User: What surface does this minibinder cover on its target, a putative restriction endonuclease domain-containing protein from Bacillaceae?

Target: MVLPQESNSLSYAQYMELEDDIQYEVIDGQIYNMSPSPNVKHQAIAMELATEFNLFFRNQKCMVLGEMDVCLCGKRDVTQENEWVKPDIMIVCDKTKIQENYISGAPDLIVEILSKSTAKIDKMIKFNRYQRAGVKEYWIVDPAHEIIDIYKLENNLYKQGGTYANNEVINVGIVDDLSINLKDVFRDNGI

Starting binder: SYKEKKEEILKLDLDEALEKLVEYKNDVTELLMVLIDIMIKAQFDKGEGKDDKEGAKLFIKYLEQLKEVFKDDKESVSFFDSLIKFYEKVVQ

Predicted starting complex, target first:
């Protein structure tokens, strides 16, 4: 017996009208319910990364955002959008993609911070979908092992940009002069 | 450490790396985290200075092998099928 799979029937325009406590992602027609609130370590890492990005980008054209819906297809008519994600952190350099309540089109850089419930989605499903969408740089942060895997788009395919441990420095690939010391990012180490 | 285990596997040739992947079979999360890196390595190690179509053909071959290893995990098989379909378009 094959159980029914959750499939999406709503456009993003219709999804936007739902109650604020109803949140999910849609990738390739499949619904992925949002996990319970992330734990303290996840939030601490997210805040440290966002701080490092904002210290650099606040005087640049790119915008650093977190927890905002992204319609990866970037369709002009939002009633035709039927796929969306909500990345932990993103950097958007094309301001024409920034709408009042969502991002229309691929961000330049996305960070996803793993939890046990999201690891398959981030490593398998989102990896493939972000590659197809043209997201130039994809960071997968593993709080349990305190590493960051970086993938960089080259000729429409992701290339390994490195695996970095908590004592290393990352150069952010979408700009020339931003380095992030991972000791600062993973400093909340007792919990 | 996990990083050291990943780096050790990624130094192997592709056939050896895939054989070692079985060692992660009992930890699906670690398995998936290493799997994507192995597939990216195969894509660029064979295709460096070569046609993207040759790299894609090799990817498809290894994705079919991985489907057999993970045949009892329907979500993994579906993911590999999605990647195969994507790279079949690259071959075209």
């Amino acid at each position: 017996m094959v159980l029914p799979q959750e499939s999406n029937s709503l456009s993003y325009a219709q999804y936007m009208e739902l109650e604020d406590d109803i949140q999910y992602e849609v990738i390739d027609g499949q619904i992925y319910n949002m996990s319970p609130s992330p734990n303290v370590k996840h939030q601490a890492i997210a805040m440290e990364l966002a701080t490092e990005f904002n210290l650099f980008f606040r005087n640049q054209k790119c915008m650093v955002l977190g927890e905002m819906d992204v319609c990866l297809c970037g369709k002009r008519d939002v009633t035709q959008e039927n796929e969306w994600v909500k990345p932990d952190i993103m950097i958007v350099c094309d301001k024409t993609k920034i709408q009042e309540n969502y991002i229309s089109g691929a961000p330049d850089l996305i960070v996803e911070i793993l939890s046990k419930s999201t690891a398959k989605i981030d490593k398998m499903i989102k990896f493939n979908r972000y590659q197809r969408a043209g997201v130039k740089e994809y960071w997968i942060v593993d709080p349990a092992h305190e590493i960051i895997d970086i993938y960089k788009l080259e000729n429409n395919l992701y290339k390994q940009g490195g695996t970095y441990a908590n004592n290393e420095v990352i150069n952010v690939g979408i700009v020339d002069d931003l380095s992030i010391n991972l000791k600062d990012v993973f400093r909340d180490n007792g919990i | 450490s996990y990083k050291e285990k990943k780096e050790e596997i990624l130094k192997l040739d592709l056939d050896e790396a895939l054989e070692k992947l079985v060692e992660y079979k009992n930890d699906v999360t670690e398995l998936l985290m290493v799997l994507i890196d192995i597939m990216i390595k195969a894509q660029f190690d064979k295709g460096e200075g070569k046609d993207d179509k040759e790299g894609a053909k090799l990817f498809i071959k290894y994705l079919e092998q991985l489907k057999e290893v993970f045949k009892d995990d329907k979500e993994s098989v579906s993911f590999f099928d999605s990647l195969i379909k994507f790279y079949e378009k690259v071959v075209q």

Model: It covers a target helix bearing Lys120, Met124 and Phe127, strands bearing Ile147, Asp149, Tyr151 and Thr163, and nearby loops. Binder helix 1 meets the strands, helix 5 lies along the target helix, and helix 3 spans both. All structures and outcomes here are computed, not measured.

User: Binder Asp52 grazes target Asn155, and binder Asp73 forms a salt bridge with target Lys120. What do Asp52 to Leu and Asp73 to Asn together do to the strength of the complex?

Model: Nothing notable is predicted, so the starting design remains the parent. The binder shifts, Leu52 rests against target Gln131 and Arg132, and Asn73 has no lasting partner. New packing may offset the lost bridge.

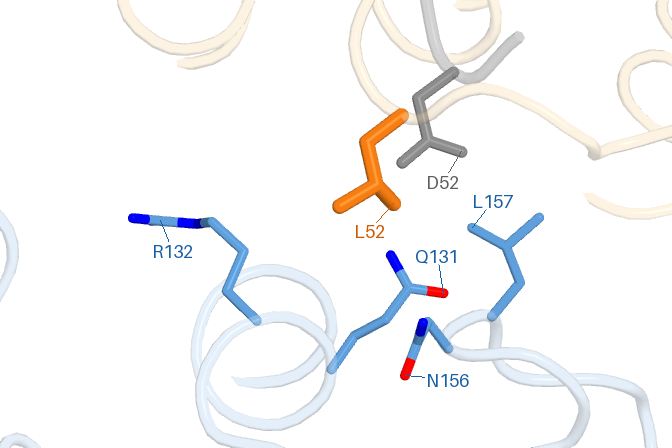
Asp52 to Leu near target Gln131 and Arg132, with the old side chain gray, the new one orange and target residues blue. The close-ups each come from a single predicted structure, whose polar contacts are dashed; the text counts only contacts that most of the models share.

User: Binder Glu75 lies against target Lys120 and pairs with its charge. Does Glu75 to Trp make the binder stick better?

Model: No, predicted binding is worse. The binder cannot be placed reliably, so new contacts are unknown, but a bulky neutral ring probably cannot replace the charge pair.

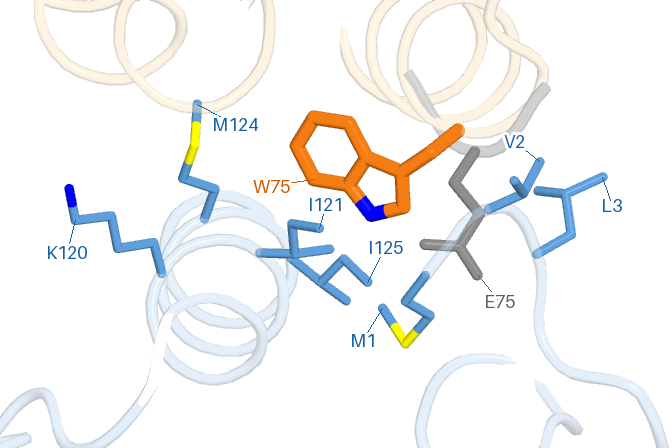
Glu75 to Trp, with target Lys120, Ile121 and Met124.

User: Binder Ile40 touches target Phe127, Tyr151 and Lys159. How does Ile40 to Val look for binding?

Model: Promising: modelled binding improves, and this becomes the parent. Val40 keeps those partners and adds target Gln160. The smaller side chain may let helix 3 settle differently, since the pose shifts and binder Ile36 reaches target Met124.

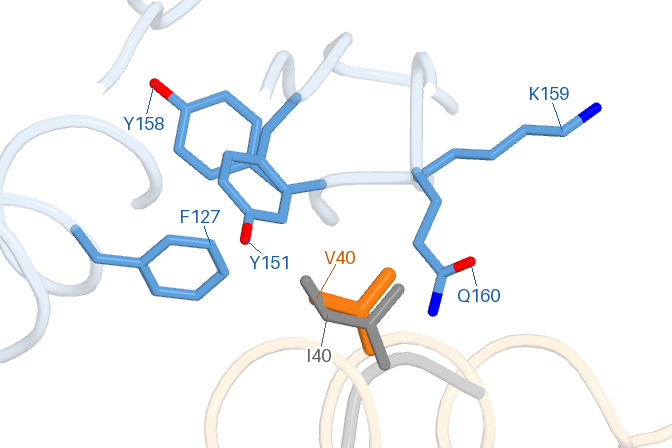
Ile40 to Val among target Phe127, Tyr151, Lys159 and Gln160.

User: Binder Asp37 hydrogen-bonds to target Tyr151 and touches Gln160, but sits near the target's negative Asp149. What does Asp37 to Ala do to the complex?

Model: It weakens it greatly in the prediction, leaving no dependable pose. The hydrogen bond and packing are probably worth more than relief from the neighboring like charge.

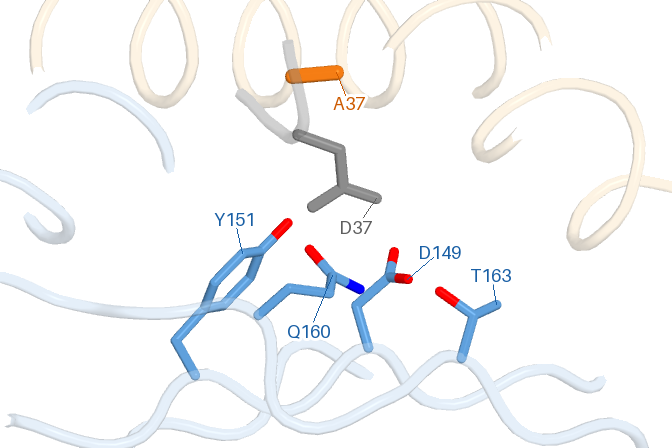
Asp37 to Ala beside target Asp149, Tyr151 and Gln160.

User: Binder Lys6 makes a salt bridge to target Asp149 and a hydrogen bond to target Thr163. Does Lys6 to Thr improve binding?

Model: No, computed binding is far worse, and the binder's placement is uncertain. Threonine is uncharged and likely too short to replace those links.

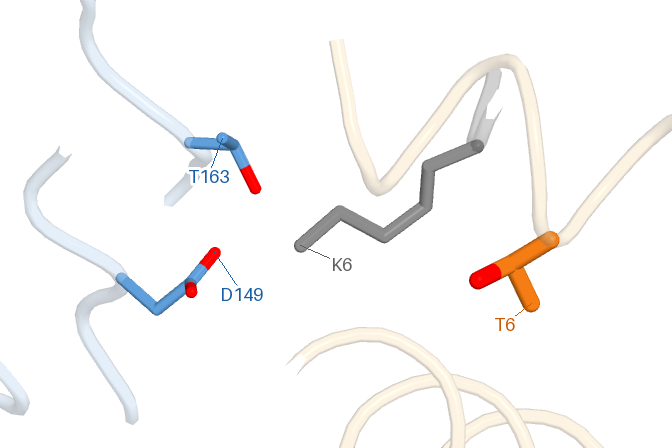
Lys6 to Thr, overlaid on the parent's pose, with target Asp149 and Thr163.

User: Binder Tyr2 rests on target Ile147. How does Tyr2 to Phe look?

Model: Promising: predicted binding improves, and the mutation is carried forward. Phe2 touches both His145 and Ile147 of the target. Dropping the hydroxyl may seat the ring better on this patch.

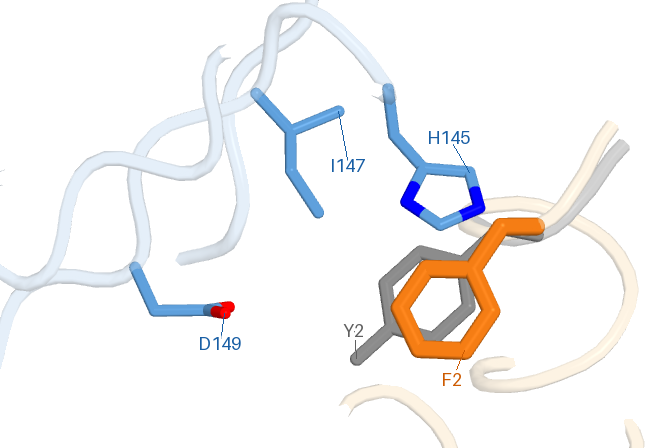
Tyr2 to Phe near target His145, Ile147 and Asp149.

User: With that ring against target His145 and Ile147, what does Phe2 to Ile do to the complex?

Model: It is predicted to weaken it sharply. Ile2 touches the same pair, but hydrogen bonds from binder Lys6 to target Thr163 and binder Glu30 to target His145 disappear. A flat ring may help hold these neighbors in position.

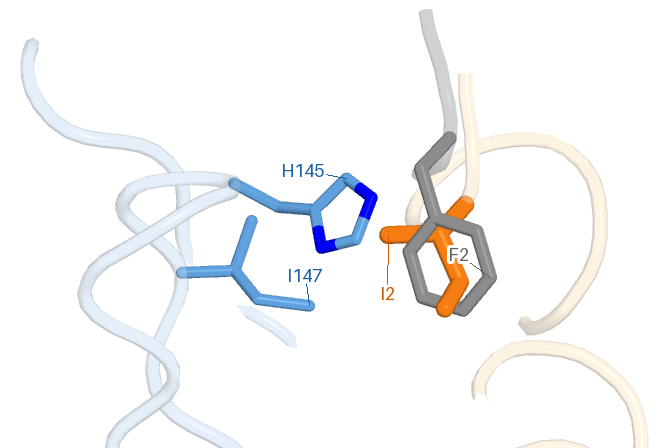
Phe2 to Ile beside target His145 and Ile147.

User: Binder Lys3 hydrogen-bonds to the backbone of target Thr163 and pairs with target Glu168. Does Lys3 to Met tighten the binder's hold?

Model: No, modelled binding is much worse. Met3 lies against target Ile147, Thr163 and Ala165, but nonpolar packing apparently cannot make up for the amine's hydrogen bond and salt bridge.

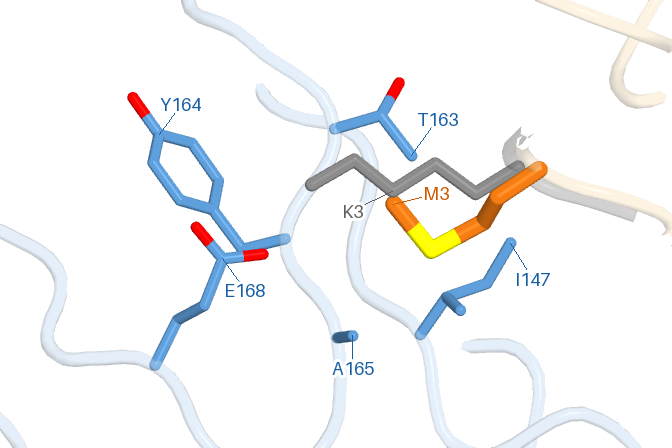
Lys3 to Met among target Ile147, Thr163, Ala165 and Glu168.

User: In binder helix 5, Leu83 touches target Ile121 and Met124, while Phe86 touches target Ile125. How do Leu83 to Val and Phe86 to Asp look together?

Model: Promising: computed binding improves, and both enter the parent. Neither new residue keeps a steady hold on the target in this design, while binder Phe79 picks up target Ile125. The contacts do not readily explain the gain, and neither mutation can be credited alone.

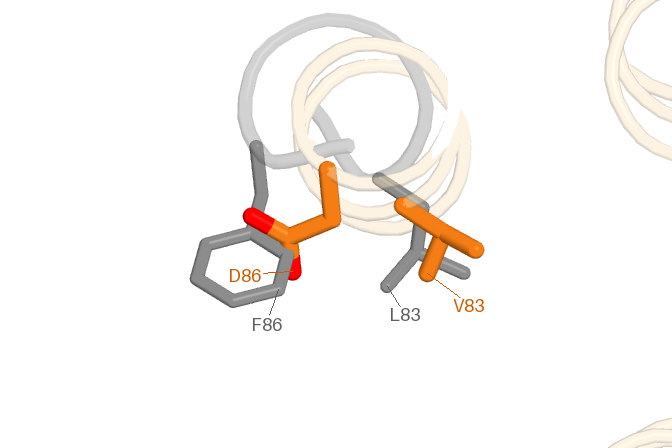
Leu83 to Val and Phe86 to Asp, with no target residue close enough to draw.

User: Binder Phe79 now sits on target Ile121, Met124 and Ile125. What does Phe79 to Arg do to the strength of the complex?

Model: It lowers the predicted strength greatly. In a shifted pose, Arg79 still touches target Ile121, bridges to Asp122 and hydrogen-bonds to the backbone of Thr118. Lost cover on the hydrophobic patch may outweigh these links, and binder Asp86 also ends up near the like charge of target Asp28.

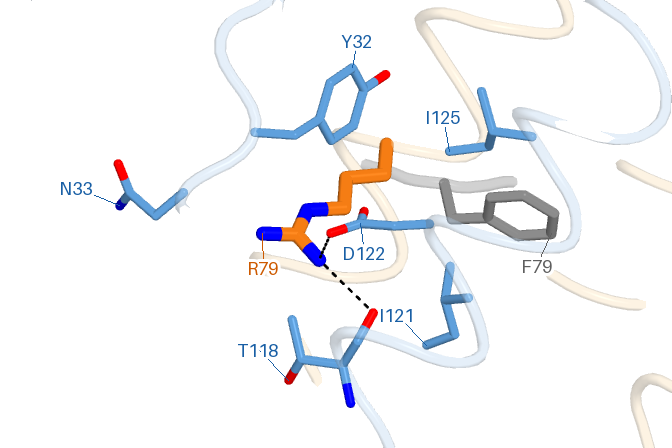
Phe79 to Arg near target Thr118, Ile121, Asp122 and Ile125.

User: Binder Gln43, in helix 3, only brushes target Gln131. Does Gln43 to Arg make the binder stick better?

Model: Yes, it improves predicted binding and joins the parent. The pose shifts, and Arg43 hydrogen-bonds to target Gln131 and the backbone of Tyr158 while lying against Leu157. Arginine's length and multiple donors probably let it span the target's helix and strand.

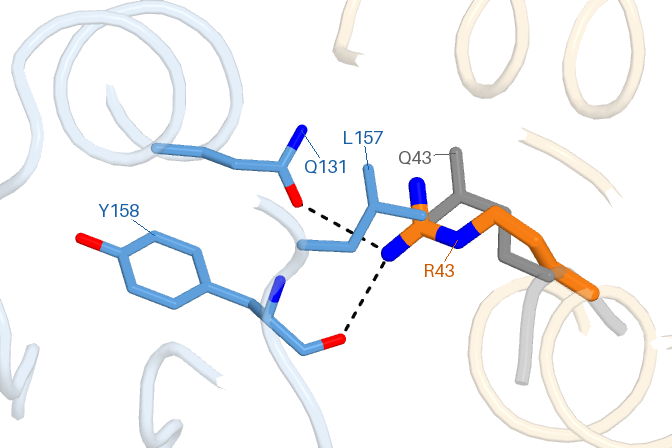
Gln43 to Arg with target Gln131, Leu157 and Tyr158.

User: Binder Lys3 still holds target Thr163 and Glu168. How does Lys3 to Glu look?

Model: Poor; modelled binding deteriorates. Glu3 loses those links and puts a negative charge beside target Glu168. As with methionine, the missing amine is a likely cause.

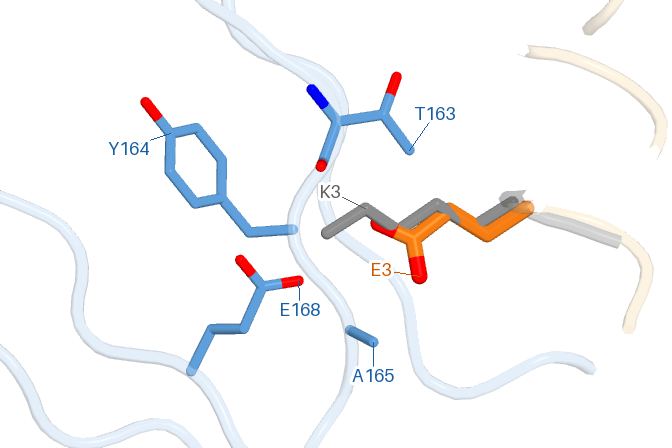
Lys3 to Glu near target Thr163 and Glu168.

User: In this parent, binder Asp52 forms a salt bridge from helix 4 to target Arg132. What does Asp52 to Tyr do to the complex?

Model: It is expected to weaken it severely. Tyr52 merely skims target Leu157, and the lost bridge probably matters. The earlier design with leucine here came from a parent that had no such bridge to lose.

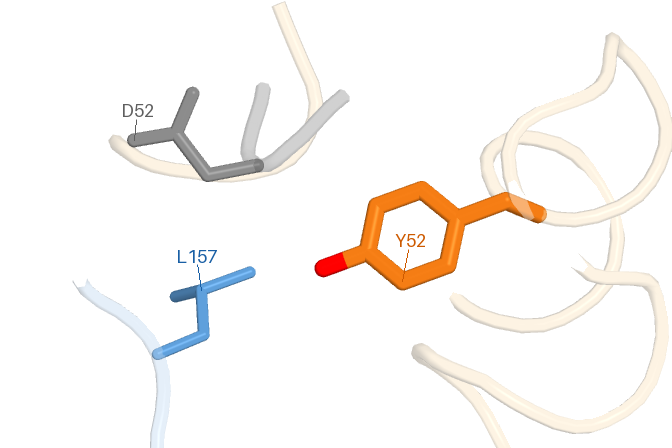
Asp52 to Tyr beside target Leu157.

User: Binder Glu30 touches and hydrogen-bonds to target His145. Does Glu30 to Leu help binding?

Model: No, it makes computed binding far worse. Leu30 finds no stable partner, and the binder shifts. The hydrogen bond, which leucine's side chain cannot make, may anchor helix 3 to this target loop.

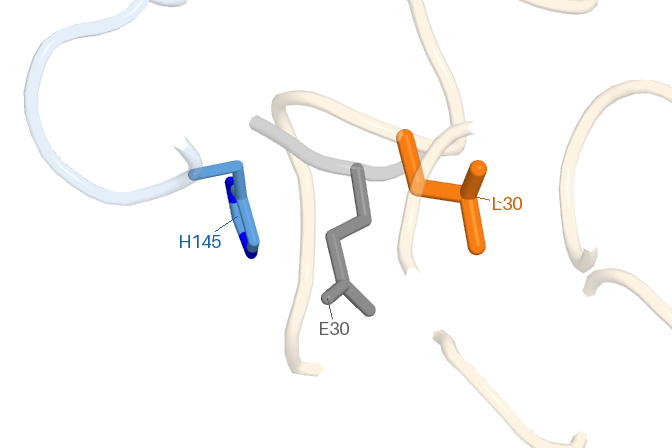
Glu30 to Leu beside target His145.

User: Binder Lys50, in a loop, makes only glancing contact with target Asn155 and Asn156. How does Lys50 to Leu look?

Model: Poor; predicted binding deteriorates sharply. Leu50 has no persistent contact, and binder Arg43 loses its hydrogen bond to target Tyr158. The faint contacts of Lys50 do not explain so large a drop, so the effect may be indirect.

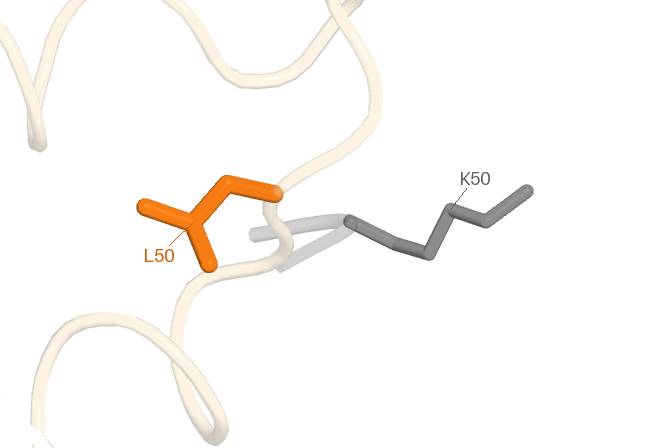
Lys50 to Leu, with no target residue near enough to show.

User: Binder Phe2 still covers target His145 and Ile147. What does Phe2 to Leu do to the complex?

Model: It weakens it greatly in the prediction. Leu2 keeps both partners, but binder Lys6 loses its hold on target Thr163. Together with the isoleucine result, this suggests that the ring's shape matters beyond hydrophobicity.

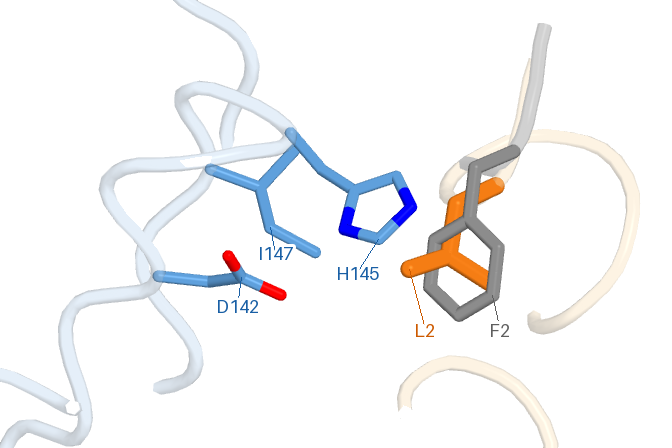
Phe2 to Leu near target Asp142, His145 and Ile147.

User: Which design comes out best overall?

Model: The one carrying Tyr2 to Phe, Ile40 to Val, Gln43 to Arg, Leu83 to Val and Phe86 to Asp, which is predicted to bind far better than the start. In its confidently modelled pose, binder Val83 touches target Lys120 and Met124, and binder Asp86 forms a salt bridge with that lysine, contacts absent when those mutations first appear.

Its sequence: SFKEKKEEILKLDLDEALEKLVEYKNDVTELLMVLIDIMVKARFDKGEGKDDKEGAKLFIKYLEQLKEVFKDDKESVSFFDSVIKDYEKVVQ

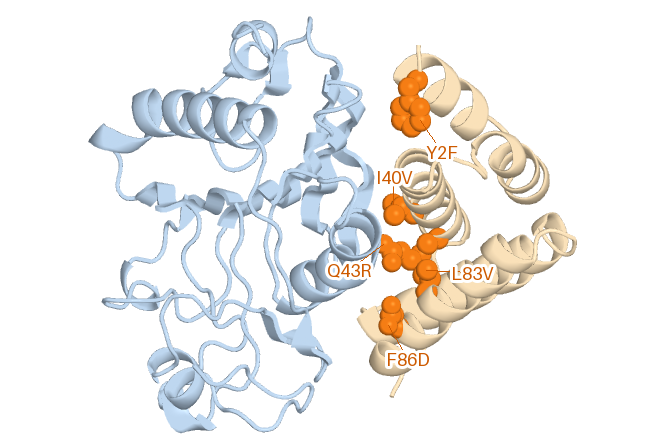
The whole final complex, with the target pale blue, the binder pale orange and the side chains that differ from the start as orange spheres.

User: What does this target want from a binder?

Model: The predictions favor a nonpolar center, with binder Leu32, Ile36 and Val40 over the target's Met124 and Phe127 patch, and valine preferred to isoleucine at 40. In binder helix 1, they favor phenylalanine at 2 against target His145 and Ile147, and lysines at 3 and 6 facing target Glu168 and Asp149.

They also favor specific polar partners around that center: binder Glu30 for target His145, Asp37 for target Tyr151, Arg43 for target Gln131 and Tyr158, and Asp52 for target Arg132. In binder helix 5, they favor keeping Phe79, with Val83 and Asp86 supported only as a pair.

They disfavor branched aliphatic residues at binder position 2, arginine at 79, tryptophan at 75, leucine at 50, and trading those polar anchors for hydrophobic side chains, even where the replacement gains packing.